Biochemist: What is the target, and where does the binder sit?

Structural biologist: It is an HPt domain-containing protein from Paenibacillus. A nanobody is modelled against a mostly helical surface with both hydrophobic and charged side chains.

Biochemist: The target sequence is: MSMSQADKEKRMKEIVAKTKRLFLQDADRRAAELNERIASWRSRLPGHDAETANGLGDGLYRFAHTLKGVALTVGCDRLHRLSEAADSYSIQHLDAWTEDSLLQMISYIEELFTGLRGELQAEGLI

The starting nanobody, numbered sequentially rather than by an antibody scheme, is: QVQLQESGGGLVQAGGSLRLSCAASGTIFSDGYTGWYRQAPGKQREWVAGILPDGRTNYADFVKGRFTISRDNAKNTVFLQMNSLKPEDTAVYYCNRRDFSEDPPNDPWGKGTQVTVSS

This is the structural model for those sequences.
Amino acid sequence: MSMSQADKEKRMKEIVAKTKRLFLQDADRRAAELNERIASWRSRLPGHDAETANGLGDGLYRFAHTLKGVALTVGCDRLHRLSEAADSYSIQHLDAWTEDSLLQMISYIEELFTGLRGELQAEGLI
Amino acid sequence: QVQLQESGGGLVQAGGSLRLSCAASGTIFSDGYTGWYRQAPGKQREWVAGILPDGRTNYADFVKGRFTISRDNAKNTVFLQMNSLKPEDTAVYYCNRRDFSEDPPNDPWGKGTQVTVSS
């Protein structure tokens, strides 16, 4: 049986809403993992664990860059702006993270985490 | 099991065009977000374009106006039309139906398709 135009529109809205919720939930899980890594890195300051610092900087970059690409598309404008700021900063520091630049990146990322919590609350996911 | 296969890359002169394809099995493109990504040697993988189930699209600033993402639901295939190519577009291009995972062991990327733009 063919679906009416109204039925097709309703189904599509449901799929798009699900896509947004999955995006936010996935971002939340990644944010929790990154928060643990940030806390671990902070507890070793002044840091001399170059392996951990470089790995953390790359992880923070990938998080921001991916969110930048997806957030605007799914209609999360504030997340897009916050992720764009973090992405732009991180690009200047790839392969050359210092304690100071990483602390600044973490500041951008923590603002992004706050924005993410706001979106999760708005969707009733927390 | 989801499998994605990119194709359509190649060597092209600056100013030229290419059309990339991403065919899928084990998932339906119209049920979720699909993204195109690229990775040049020695650089991090970066987002290029995305398409929502309802057909809304968005693009990275560095490709806006030159690239177009589209989807053929009957063929379960997503495309990236790349026009006005520049040498800096040289990269391996990947599609990904799980657009939020960057953890290679749990959400692997395919082999991608090489795009090389000569000056």

Structural biologist: All structures and effects here are model predictions, plausible but unconfirmed by measurement.

Biochemist: What happens with S to H at position 30, L to F at 52 and F to G at 100?

Structural biologist: The predicted effect is negative, and the mutant has no reliable pose. In the parent sequence, CDR2's L52 rests on target T73 and V74, and CDR3's F100 on L22, F23, D26 and V70. Losing that ring may matter, though no substitution is isolated.

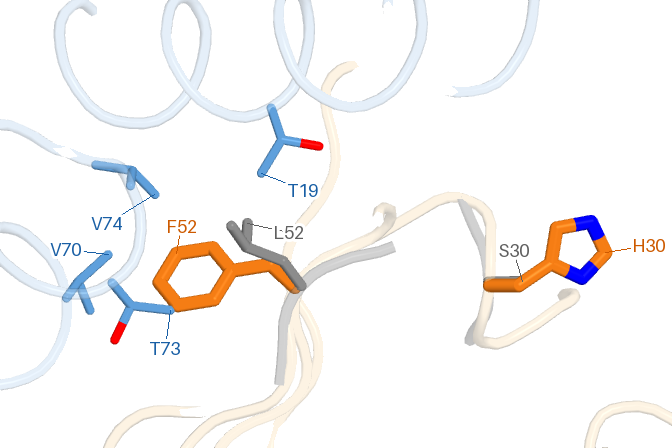
L to F at 52 and S to H at 30 with target T19, V70, T73 and V74; old side chains are gray, new ones orange and the target blue. Dashes in these pictures mark polar contacts in a single prediction; a bond that most other predictions lack is treated as absent in the text.

Biochemist: And D to G at position 99, in CDR3?

Structural biologist: The predicted effect is strongly positive. D99 has no stable contact, whereas the glycine backbone hydrogen-bonds to target R62. Binder F100 gains A27 and R30 while leaving L22, and binder Y33 and Q44 each lose a contact. Glycine may let the loop settle better. This becomes the parent sequence.

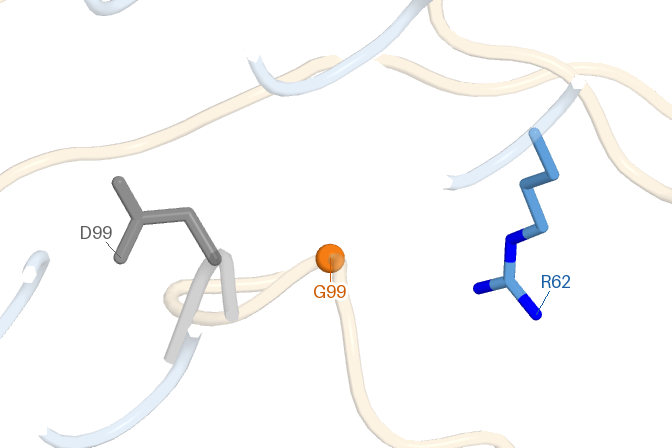
D to G at 99 with target R62.

Biochemist: What about D to E at position 31, in CDR1?

Structural biologist: The predicted effect is neutral. D31 grazes target I15 and T19; the longer glutamate forms a salt bridge with R11, without evident benefit. The parent sequence stays.

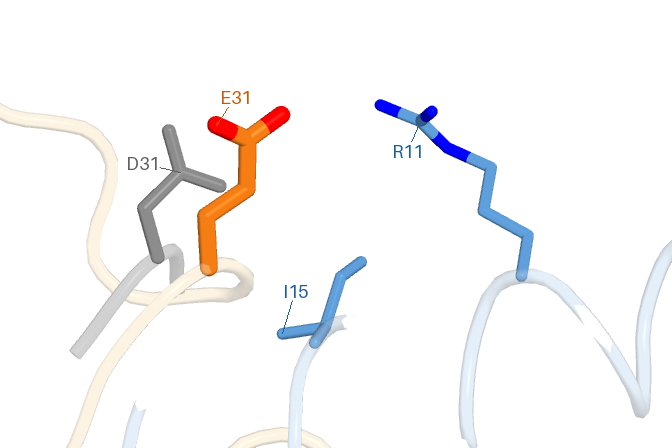
D to E at 31 with target R11 and I15.

Biochemist: Suppose D to E at position 31 comes with N to R at 58 and P to S at 104?

Structural biologist: That has a large negative predicted effect, leaving the pose uncertain. Binder N58 normally hydrogen-bonds to the backbone of target G69, while P104 makes no lasting contact. Since E31 alone is neutral, the other substitutions or the combination seem responsible.

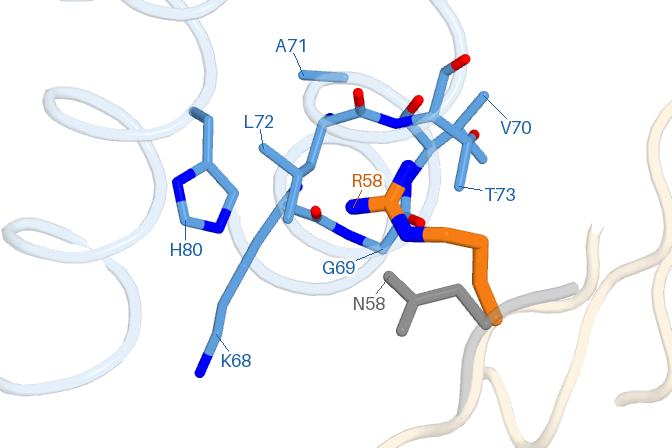
N to R at 58 with target G69, L72 and T73.

Biochemist: And N to D at position 58 alone?

Structural biologist: Strongly negative in the prediction, with no dependable pose. Aspartate is asparagine's size but charged and unable to donate a hydrogen bond, which may make it a poor neighbour for target G69's backbone.

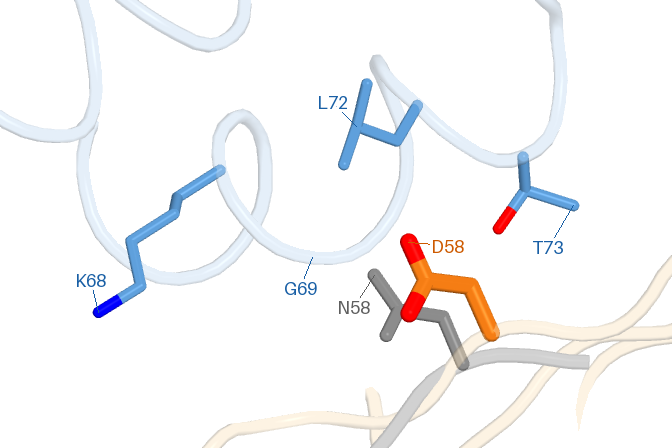
N to D at 58 with target K68, G69, L72 and T73.

Biochemist: How about F to I at position 29, F to Y at 100 and E to D at 102?

Structural biologist: The predicted effect is sharply negative, and placement becomes unreliable. Binder F29 has no stable contact, but F100 nestles among target F23, A27, F63 and L67, where a hydroxyl might fit badly. Shortening E102 could also break its salt bridge with target R30.

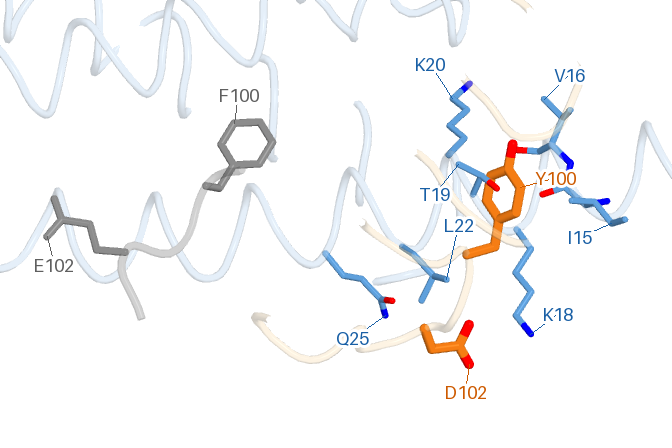
F to Y at 100 and E to D at 102 with target I15, T19 and L22.

Biochemist: What of R to I at position 98, G to R at 99 and S to Y at 101?

Structural biologist: A large negative effect is predicted, without a trustworthy pose. Isoleucine cannot keep binder R98's salt bridge to target D26, and added bulk at 99 and 101 may crowd CDR3.

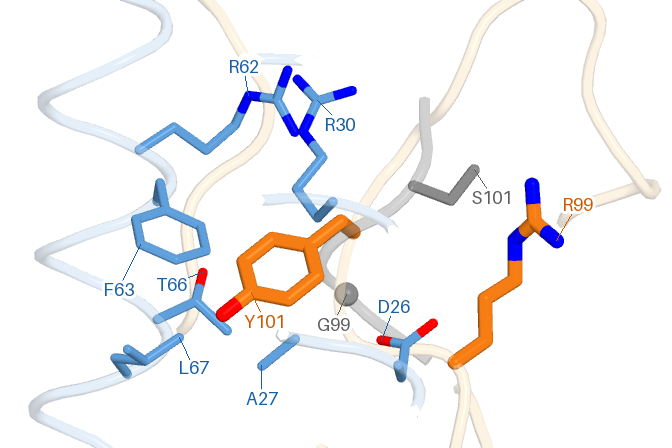
S to Y at 101 and G to R at 99 with target D26, R30 and R62.

Biochemist: And S to D at position 30, P to E at 53 and R to K at 98?

Structural biologist: The predicted effect is heavily negative; no clear pose emerges. Binder P53 lies against target I15 and T19, probably a poor spot for charge, and lysine may not reproduce arginine's pairing with target D26.

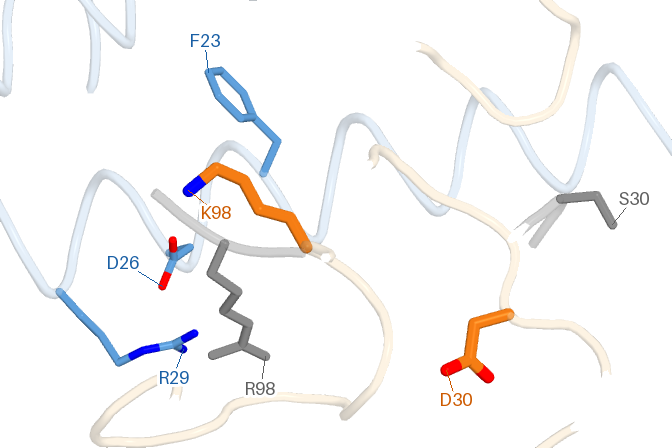
R to K at 98 and S to D at 30 with target F23, D26 and R29.

Biochemist: What does N to S at position 106 do?

Structural biologist: Its predicted effect is negative. Neither residue steadily contacts the target, yet hydrogen bonds from binder E46 to target Y61 and binder G99 to target R62 disappear. An indirect influence on CDR3's shape is possible.

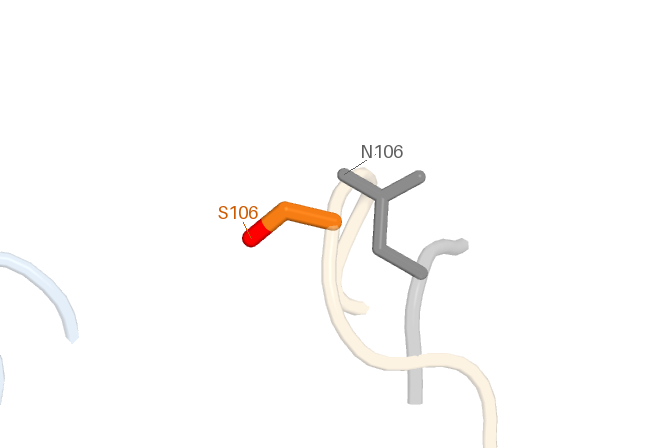
N to S at 106, with no target residue near enough to draw.

Biochemist: Take S to G at position 30, D to G at 31 and R to P at 98.

Structural biologist: The predicted effect is strongly negative. The pose shifts: binder G31 hydrogen-bonds to target T19 through its backbone, and P98 meets target T66 instead of pairing with D26. Binder G99 and F100 lose their backbone hydrogen bonds, suggesting a disturbed CDR3.

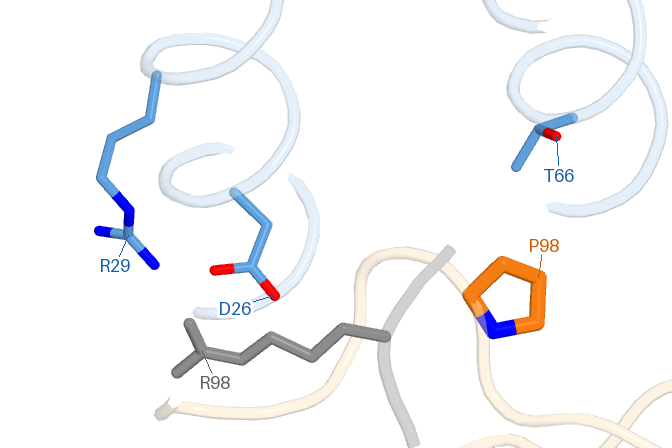
R to P at 98 with target D26, R29 and T66.

Biochemist: What about G to D at position 32, D to G at 54 and R to L at 56?

Structural biologist: Together their predicted effect is very negative, and the pose is unresolved. Glycine gives up the side chain resting on target M12 and V16, and leucine cannot make arginine's hydrogen bond to target T73's backbone. Either might contribute, as might aspartate near target T19.

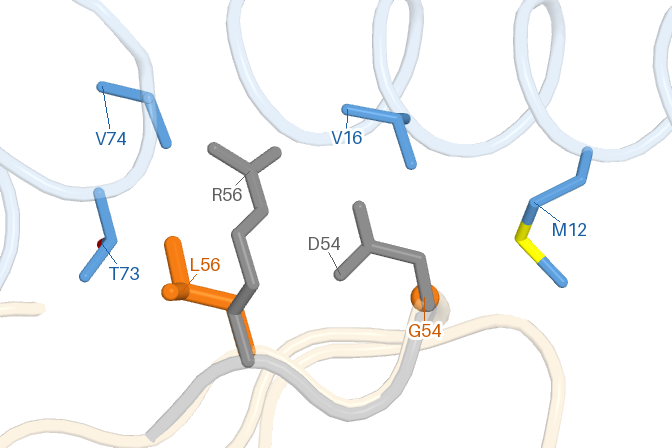
R to L at 56 and D to G at 54 with target M12, V16, T73 and V74.

Biochemist: And S to D at position 30, D to E at 31 and L to M at 52?

Structural biologist: Here the predicted effect is positive. Flexible methionine keeps target T73 and V74 and also reaches V16 and T19. Binder E31 pairs with target K18, while D30 has no stable contact. Binder Y33 and Q44 gain contacts, although G99's hydrogen bond is among those lost. Broader packing may help, but the credit is shared. All three enter the parent sequence.

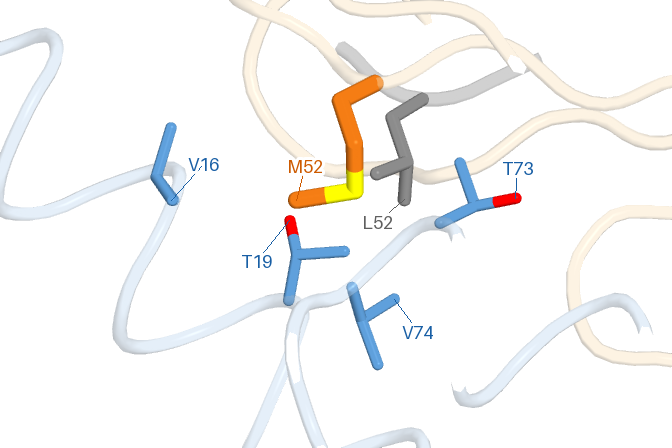
L to M at 52 with target V16, T19, T73 and V74.

Biochemist: What follows from F to L at position 29, R to K at 56 and N to R at 58?

Structural biologist: A positive predicted effect, which the contacts don't explain. Binder L29 makes no stable contact, K56 only brushes target T73, R58 lies on target L72 and T73 as asparagine does in this parent sequence, and M52 loses target V16. Arginine at 58 thus seems acceptable in this setting. All three carry forward.

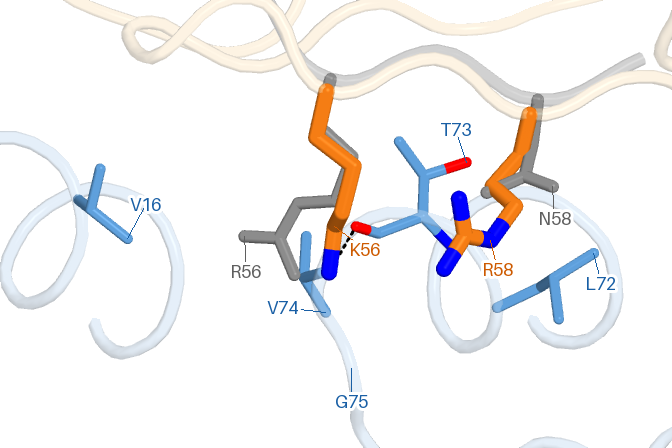
N to R at 58 and R to K at 56 with target L72, T73 and V74.

Biochemist: How about P to F at position 53, K to E at 56 and D to Y at 103?

Structural biologist: The predicted effect is severely negative, with no credible pose. Phenylalanine may be too bulky against target I15 and T19, position 56 reverses charge, and tyrosine forfeits binder D103's salt bridge with target R62.

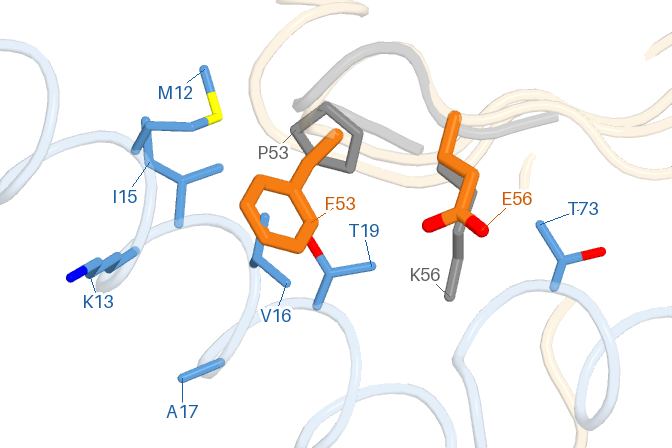
P to F at 53 and K to E at 56 with target I15, V16, T19 and T73.

Biochemist: And G to L at position 99, S to R at 101 and E to R at 102?

Structural biologist: Their predicted effect is strongly negative, and placement is uncertain. Binder S101's backbone normally hydrogen-bonds to target R30. Although E102 sits near the like-charged target E33, two new arginines may be repelled by target R30 and R62, and leucine may restrict the loop.

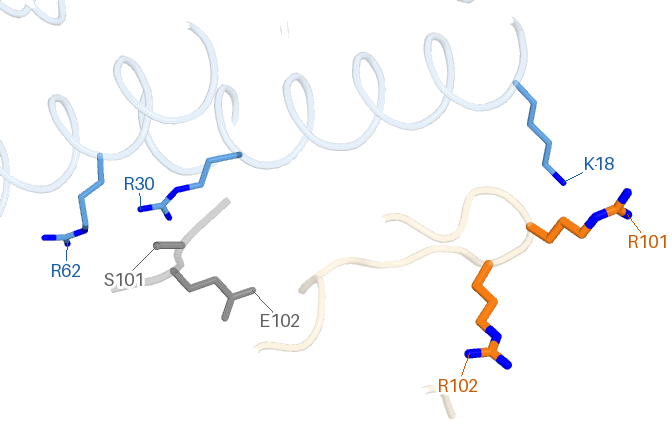
S to R at 101 and E to R at 102 with target K18, R30 and R62.

Biochemist: What about G to Y at position 50?

Structural biologist: The predicted effect is large and negative, leaving no reliable pose. This CDR2 glycine just grazes target T73, and there is probably no room for a ring.

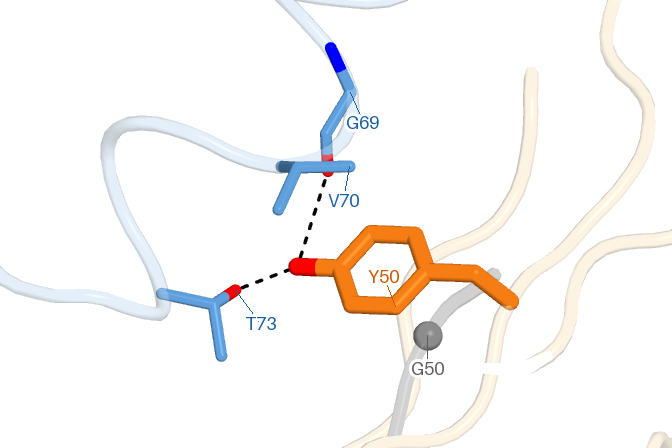
G to Y at 50 with target G69, V70 and T73.

Biochemist: Which design comes out best?

Structural biologist: The one carrying L29, D30, E31, M52, K56, R58 and G99, predicted to be far better than the start, with a confidently modelled interface. Its sequence is: QVQLQESGGGLVQAGGSLRLSCAASGTILDEGYTGWYRQAPGKQREWVAGIMPDGKTRYADFVKGRFTISRDNAKNTVFLQMNSLKPEDTAVYYCNRRGFSEDPPNDPWGKGTQVTVSS

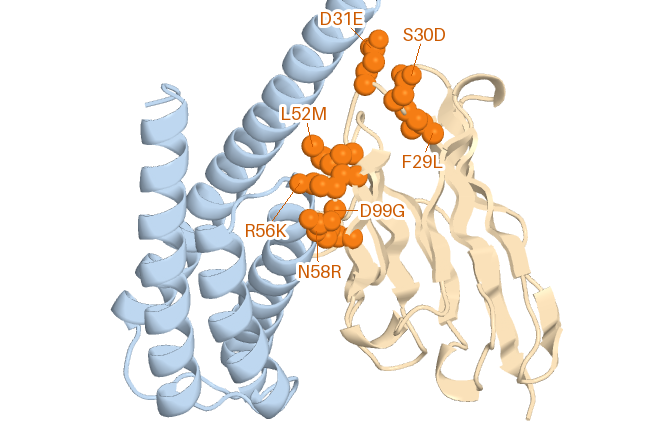
The final complex, with the target pale blue, the binder pale orange and substituted side chains as orange spheres.

Biochemist: So what does this target want from a binder?

Structural biologist: The predictions favor glycine at binder position 99, the clearest single gain, beside a phenylalanine at 100 set among target F23, A27, F63 and L67. Around it, binder R98 pairs with target D26, and binder D103 with target R62. Binder Y33, M52, P53, D54 and R58 cover the patch formed by target M12, I15, V16, T19, V70 and L72 to V74, while framework Q44 and W47 hydrogen-bond near target R62 and H65.

The predictions disfavor tyrosine at binder position 50, aspartate at 58 and serine at 106. Replacing R98, P53 or F100, or adding bulk at 99, also looks risky, though that evidence comes only from combined substitutions.